Substitutions in a minibinder against a YceI-like protein

The target is a lipid/polyisoprenoid-binding YceI-like domain-containing protein from Pseudomonadota.

Target sequence: MRYSINFMLVIILSTLGFSAPAWAGELIRAKGDFTVEIDFSTLSLTPVDENCLLTVEGVVNFTGTLEGIALARTRALALASCADVAALPPGSYEDIFTSAFEFAGKVNGQPIVADFTYRGRTALSGEIDAVLIPSNGLRGRLFVDAIVAAGGSYNGFLRIAKH

Starting minibinder sequence: SDDDEDMRIFKKIYKALEKIPSSKKLEKLKNEFFEAMLRFLDNDDDDEREELFKEAAEAFQKVVKGMSPENLKQFQAFLQ

Co-folded model of the target and the binder:
Amino acid sequence: MRYSINFMLVIILSTLGFSAPAWAGELIRAKGDFTVEIDFSTLSLTPVDENCLLTVEGVVNFTGTLEGIALARTRALALASCADVAALPPGSYEDIFTSAFEFAGKVNGQPIVADFTYRGRTALSGEIDAVLIPSNGLRGRLFVDAIVAAGGSYNGFLRIAKH
Amino acid sequence: SDDDEDMRIFKKIYKALEKIPSSKKLEKLKNEFFEAMLRFLDNDDDDEREELFKEAAEAFQKVVKGMSPENLKQFQAFLQ
């Protein structure tokens, strides 16, 4: 005789699954600073109506929870003519931007290679309000307050993604 | 865009929550909210979006209910 209660429990437990969530790693509360070095020899300007689309490359140095270097490629829509963008220092015009960061370094001492999207806006004061969004090797959100062409601080949370 | 506005609001909430002193229990509730928000923000399936939003909202309510009246008043002030 097969007793259905124990057999039914085995089937139910087998069908519940034990899939680990995509976020199996521990949540890391992350904070620190970064500095920016822009390579102005890579600057490219394209007029868009009365505004200017720019691209530029740079290097970003992270300290704190993240320790390492990112190679950065930035695209921004400046709310100024390309003549003004070329003639004026960074922070003299508003922009909205997206940068691709290729990060290599450590997160809480663990070696990590990761990609970030750095997306935000620059005010006339040169103050940046932005976010770093990892797309590879990490998951999470890092909130950023920065000064254009100089650097800033990040504060948020990360998880090391299991592949 | 809407994604940029959502991120700006979440940044405000995150920074306000960081200023509120946490017991061990409240810190756990905050982390559960951040994880629920991450699932919502990383979602690309429109059919799942409403349920993930409800889960994040419920997790946020638990954080708020886990605050003392004094800390809740401070939290609301930080959101201004």

Every structure here, and every gain, loss or lack of change in binding, is computed rather than measured.

Problem. Trial 1 makes E18D in the binder's first helix and I20V in the following loop. How does this compare with the start?

Solution. Predicted binding is stronger. Binder E18 hydrogen-bonds to target N155; the shorter D18 keeps that bond and adds salt bridges to target R29 and K31. Position 20 has no lasting contact either way. A carboxylate better placed between two positive side chains is the likely explanation, though the substitutions are not tested apart. Both enter the working design.

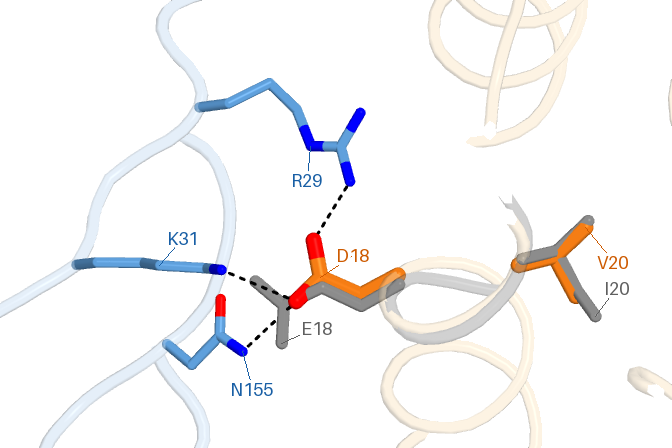
E18D and I20V with target R29, K31 and N155, the old binder overlaid on the new pose; old side chains are gray, new ones orange and target residues blue. In every panel, a dashed line is a polar contact in that particular model; the text counts only contacts that most of the models share.

Problem. Trial 2 alters the binder's third helix with E55Q, F60Y and K62S. What happens?

Solution. Predicted binding is essentially unchanged. Binder E55 loses its contact with target A20, F60 its packing against target L9 and I12, and K62 its hydrogen bond to target S19. The replacements form nothing steady, which suggests that these contacts with the target's N-terminal stretch matter little. The working design stays as it is.

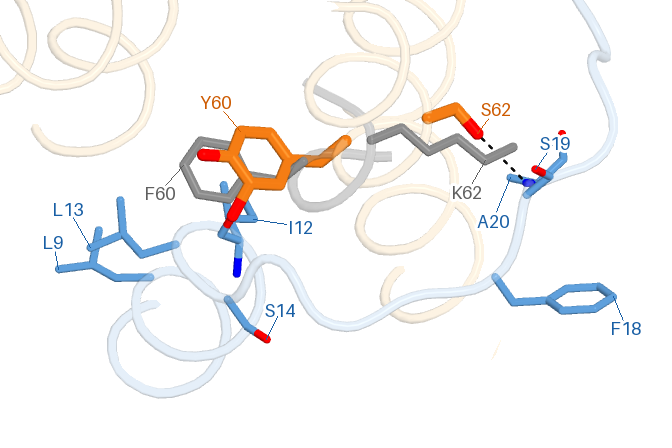
F60Y and K62S with target L9, I12, S19 and nearby residues.

Problem. Trial 3 shrinks two binder side chains, with F10V in helix 1 and R39A in helix 2. Does size matter here?

Solution. The pair leaves predicted binding about level. Binder F10 lies against target I5, F143 and F157, whereas valine reaches only F143. Alanine at 39 gives up the contact with target W23. A smaller hydrophobic residue thus seems tolerable at 10 in this design, and the arginine dispensable. Neither substitution is kept.

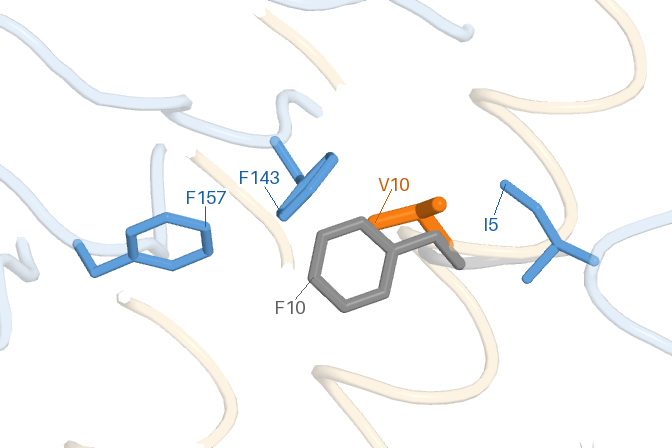
F10V with target I5, F143 and F157.

Problem. What do E27S and R39Y in helix 2, with Q61Y in helix 3, do in trial 4?

Solution. They make predicted binding weaker. Binder E27 trades its salt bridge to target R29 for a backbone hydrogen bond, and R29 also loses its bonds to binder Y14 and D18. Binder Y39 still touches target W23, while Y61 stays against target I12 but lacks glutamine's hydrogen bonds to the target backbone. Stripping partners from R29 is a plausible cost, although Q61Y may contribute. All three are dropped.

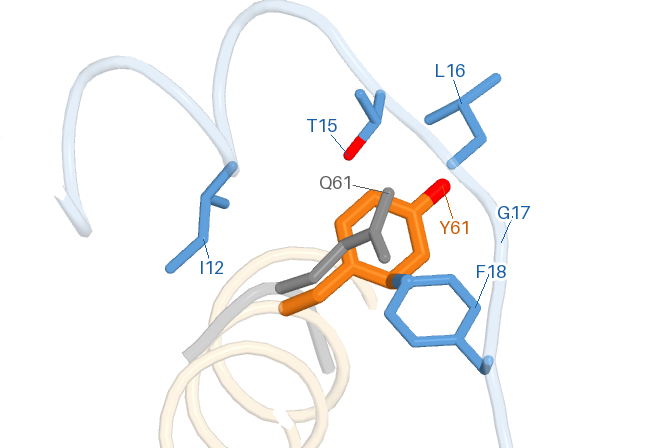
Q61Y with target I12, T15, L16, G17 and F18.

Problem. Trial 5 combines D6F and M7E in helix 1 with F34Y in helix 2. Which way does the prediction move?

Solution. It moves toward stronger binding. Binder M7 rests on target V131, R141 and F143; E7 instead lies along R141 and forms a salt bridge with it. Binder F10 now touches R141 too. F6 gives up aspartate's contacts with target S4 and I5, and Y34 keeps phenylalanine's contacts with target L27, R29 and F157. Closer engagement of R141 may explain the gain, but no single substitution can claim it. All three join the working design.

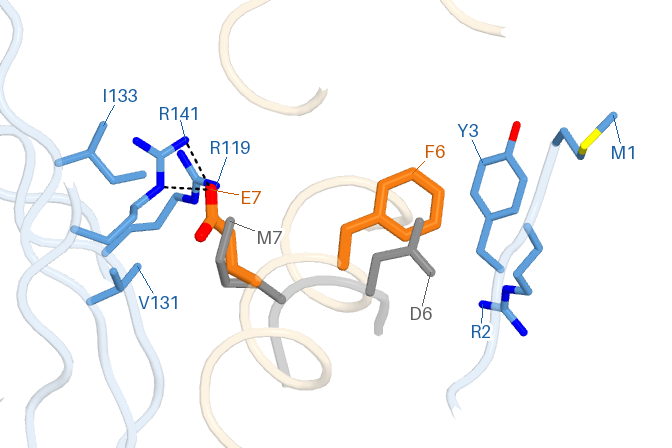
M7E and D6F with target R119, V131, I133, R141 and the N-terminal M1, R2 and Y3.

Problem. Trial 6 introduces K11A in helix 1, plus E27D and R39P in helix 2. What is the result?

Solution. Predicted binding is far weaker. Binder K11 forms salt bridges with target D129 and D145, hydrogen-bonds to the backbone of target V144 and leans on target F143. Alanine retains only the F143 contact, and the binder moves on the target. D27 preserves the bridge to target R29. Losing the lysine's polar network probably hurts, but proline at 39 could also distort its helix. The variant is discarded.

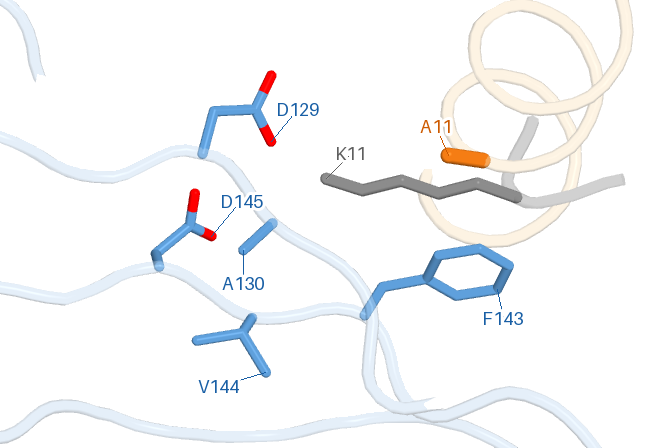
K11A with target D129, F143, V144 and D145.

Problem. Trial 7 pairs the charge reversal K11E with K62P in helix 3. How does it fare?

Solution. Weaker binding is predicted. Binder E11 still touches target F143, but sets a negative charge beside target D129 and D145, where lysine supplies a positive one. Position 62 has no stable contact before or after, though proline may disturb the helix. Together with trial 6, this suggests that the acidic pair wants a cation. The working design keeps both lysines.

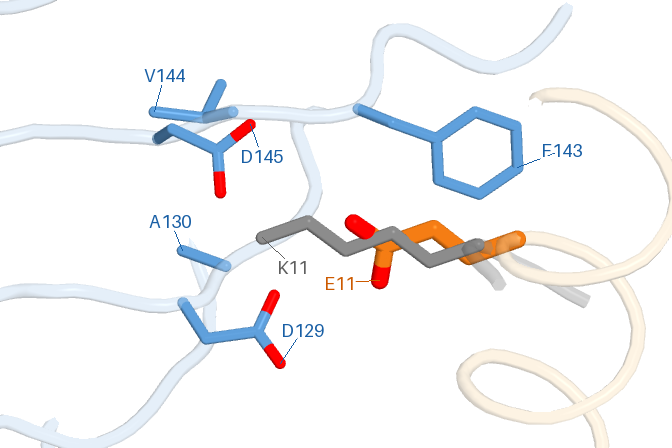
K11E with target D129, F143, V144 and D145.

Problem. In trial 8, E7N removes a charge from helix 1 and F60G removes a ring from helix 3. What follows?

Solution. There is no appreciable change in predicted binding, although the binder repositions. Binder N7 replaces the salt bridge to target R141 with a hydrogen bond and touches target V131. Glycine at 60 loses the contact with target I12. The charge at 7 therefore appears not to be essential, and position 60 again seems unimportant. Neither is carried forward.

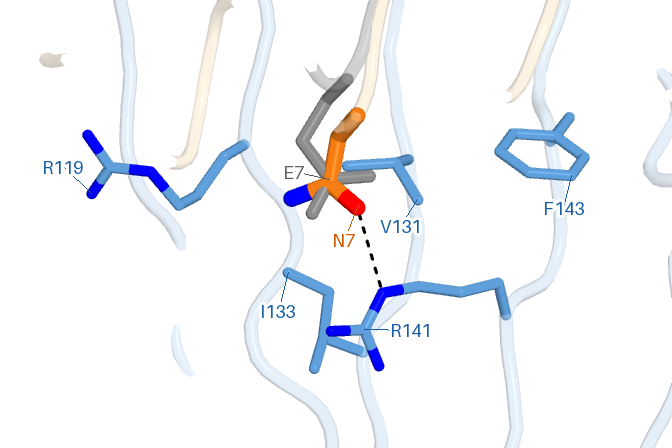
E7N with target V131, R141 and neighboring residues.

Problem. Trial 9 makes S1L at the binder's N-terminus and K15M in helix 1. What effect do they have?

Solution. Predicted binding comes out stronger. Binder K15 has a salt bridge with target D145; methionine gives this up and settles against target N155 as the binder adjusts its position. Residue 1 makes no persistent contact in either form. Perhaps the bridge is worth little because binder K11 already pairs with D145, but the contacts do not clearly explain the gain. The working design takes both substitutions.

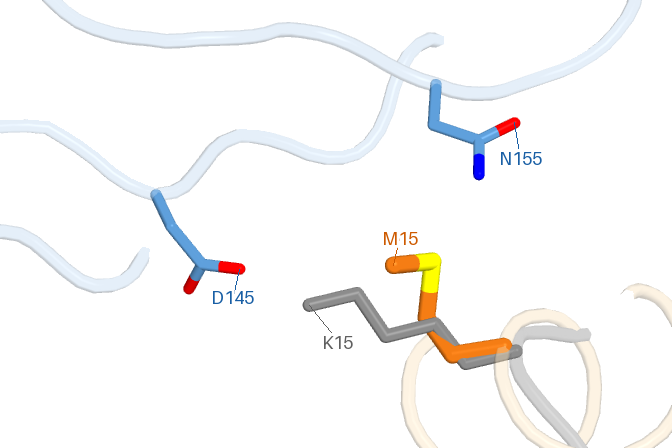
K15M with target D145 and N155.

Problem. Trial 10 tries D4E in helix 1 and E35A in helix 2. How do they compare with the working design?

Solution. Predicted binding is weaker with this pair. Binder E4 keeps aspartate's salt bridge to target R119. Alanine at 35, however, loses both the bridge to target R159 and the packing against target L27, and binder D42 loses its bridge to target R139. Leaving these arginines unpaired is the more visible cost, though D4E cannot be excluded. Both are set aside.

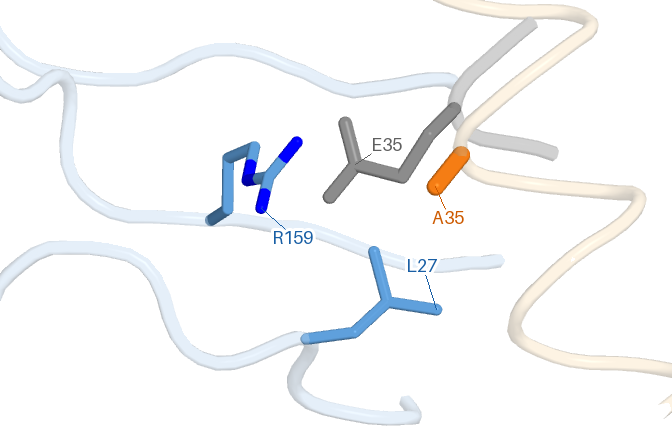
E35A with target L27 and R159.

Problem. What comes of two conservative substitutions, E7Q in helix 1 and L41I in helix 2, in trial 11?

Solution. The prediction is for weaker binding. Binder Q7 hydrogen-bonds to target R141 in place of the salt bridge, and I41 touches R141 as leucine does. Yet the binder shifts, and its F10, L38 and D42 all lose their contacts with that arginine. Since asparagine is tolerated at 7, lost charge alone is an unconvincing explanation; the β-branched isoleucine, less suited to a helix, may play a part. Neither is adopted.

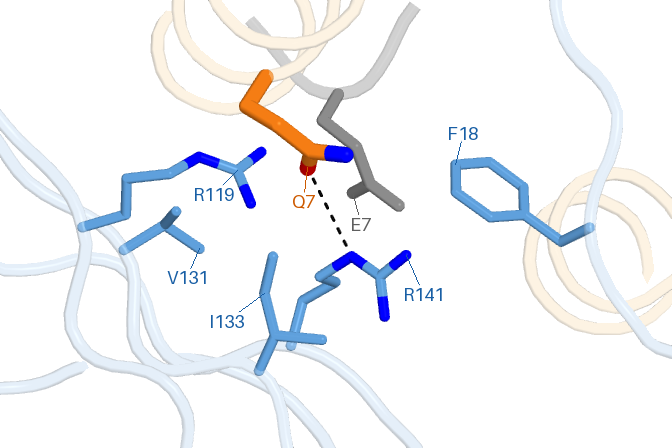
E7Q with target R119, V131, I133 and R141, the old binder overlaid on the new pose.

Problem. Trial 12 brings together F10E in helix 1 with N31D and L38F in helix 2. What is the outcome?

Solution. Predicted binding is much weaker, and the variant cannot be placed reliably on the target, so its contacts are unknown. In the working design, binder F10 and L38 both pack against target R141 and F157, while binder N31 touches target L27 and hydrogen-bonds to target R29. A carboxylate among aromatic rings, or a bulky ring close to target G140, could each be disruptive. None of the three is retained.

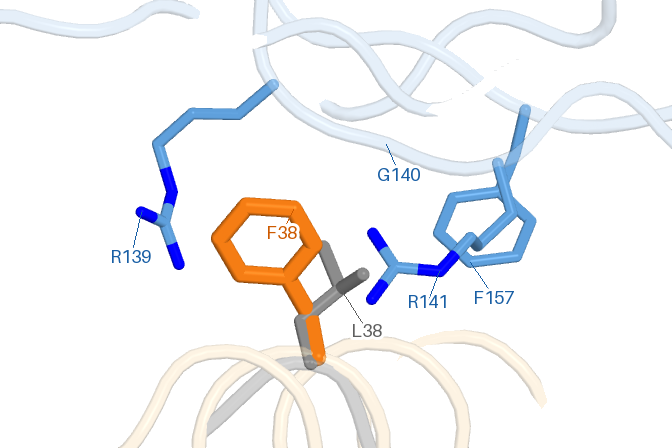
L38F with target R139, G140, R141 and F157, the variant overlaid on the earlier design's pose.

Problem. Trial 13 combines D4E with F10W, both in helix 1. What does a larger ring do?

Solution. Far weaker binding is predicted for the pair. Binder F10 fits against target R141, F143 and F157, but tryptophan only grazes F143. Binder L38 loses R141, and E4 touches target R119 without a salt bridge. The indole is probably too large for this spot, with D4E possibly adding to the loss. The working design is unchanged.

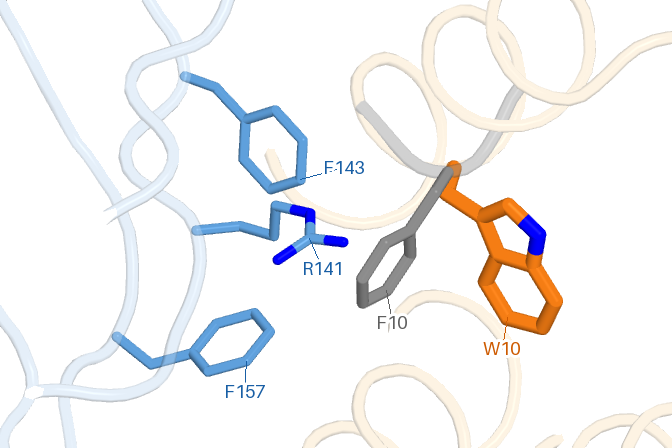
F10W with target R141, F143 and F157.

Problem. Trial 14 again makes D4E, now with F10Y. How is an added hydroxyl received?

Solution. Once more, predicted binding is much weaker. Binder Y10 keeps target F143 and F157, but the binder moves, positions 10 and 38 both lose target R141, and E4 lets go of target R119. Given that valine is tolerated in an earlier design, position 10 seems to dislike extra bulk or polarity, although the shared D4E clouds the comparison. Both substitutions are rejected.

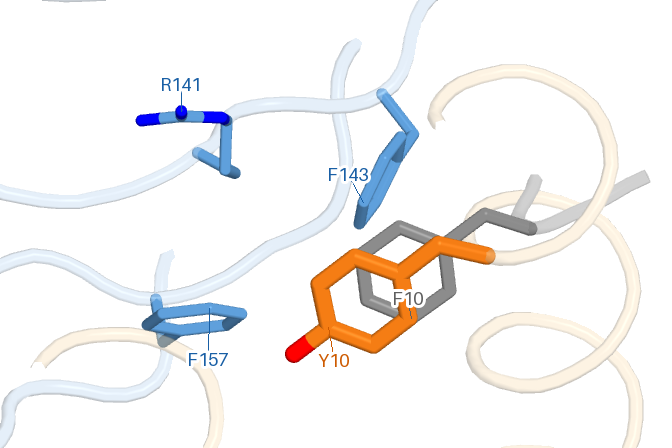
F10Y with target R141, F143 and F157.

Problem. Trial 15 installs aliphatic side chains, Y14L in helix 1 and N31V in helix 2. How does the design respond?

Solution. Predicted binding becomes far weaker. Binder Y14 lies across target F143, N155, G156 and F157 and hydrogen-bonds to the G156 backbone. Leucine keeps much of the packing but cannot make that bond. Binder V31 loses asparagine's hydrogen bond to target R29 and hardly reaches target L27, and binder E27 loses its bridge to R29. Hydrophobic contact apparently cannot replace these polar bonds. Neither substitution stays.

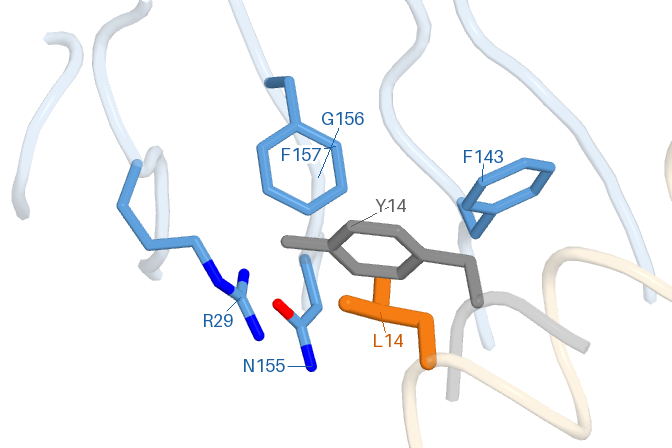
Y14L with target R29, F143, N155, G156 and F157.

Problem. Trial 16 replaces two binder glutamates, through E7S and E35F. What does that do?

Solution. It makes predicted binding much weaker. Binder S7 no longer engages target R141 and merely brushes target V131 and F143. F35 rests on target R159 but cannot form a salt bridge. The binder shifts, and its F10 and L38 also come away from R141. Leaving two arginines without these partners probably accounts for the loss. The glutamates remain.

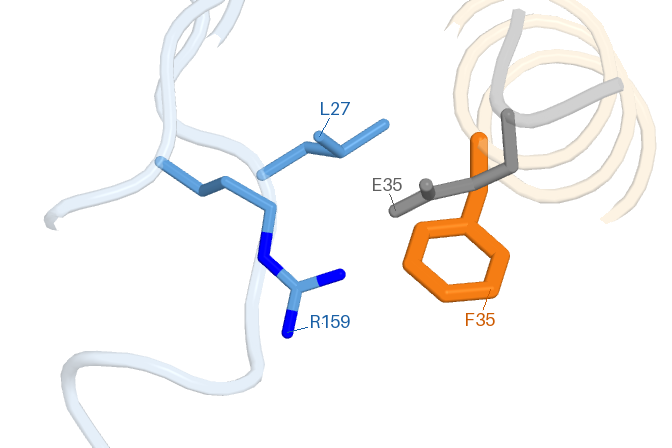
E35F with target L27 and R159.

Problem. Trial 17 makes E27Q and L41I, both in helix 2. How does this pair fare?

Solution. Predicted binding is far weaker. Binder Q27 offers target R29 a hydrogen bond instead of a salt bridge. I41 still touches target R141, but the binder is displaced: its N31 and Y34 lose R29, and its L38 loses R141. Both the missing charge and the branched side chain are plausible causes, and neither is tested alone. The pair is not kept.

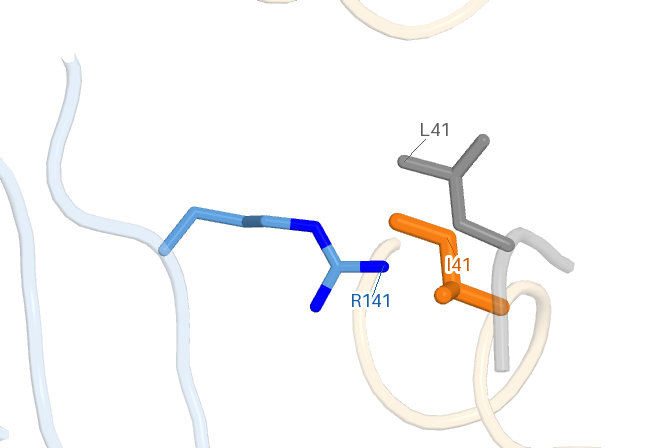
L41I with target R141.

The best design is the working design from trial 9, carrying S1L, D6F, M7E, K15M, E18D, I20V and F34Y. Its predicted binding is far stronger than the start's, and its interface is modelled with confidence.

Final sequence: LDDDEFERIFKKIYMALDKVPSSKKLEKLKNEFYEAMLRFLDNDDDDEREELFKEAAEAFQKVVKGMSPENLKQFQAFLQ

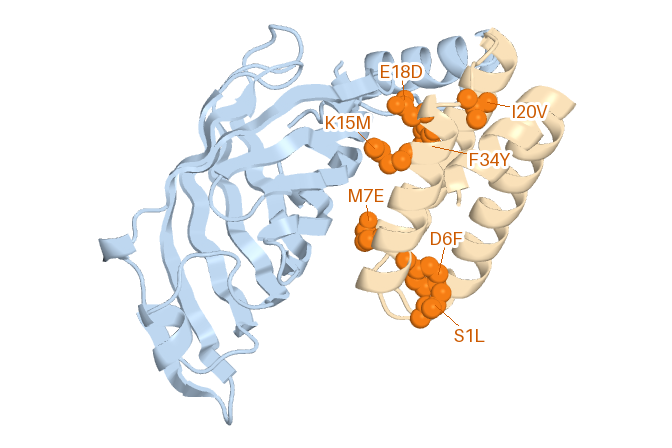
The whole final complex, target pale blue and binder pale orange, with side chains that differ from the start as orange spheres.

The predictions favor a binder that lays helices 1 and 2 across the target's strands, with a hydrophobic center over target F143 and F157. That center is supplied by binder F10, Y14, Y34 and L38, with L41 against target R141. Position 10 appears to need a nonpolar side chain no larger than phenylalanine, and position 14 an aromatic one able to hydrogen-bond to the target backbone.

Around it, the predictions favor complementary charges. Binder K11 meets target D129 and D145, while binder acids meet the target's basic residues: D4 with R119, D18 with K31, E27 with R29, E35 with R159, and D42 with R139 and R141. Position 7 suits a polar side chain that reaches target R141, position 31 a hydrogen-bond partner for target R29, and position 15 accepts methionine. Helix 3's contacts seem largely dispensable. Although most substitutions are judged in combination, the predictions argue against removing the charges at 11, 27 or 35, adding bulk or polarity at 10, and putting isoleucine at 41 or proline within a helix.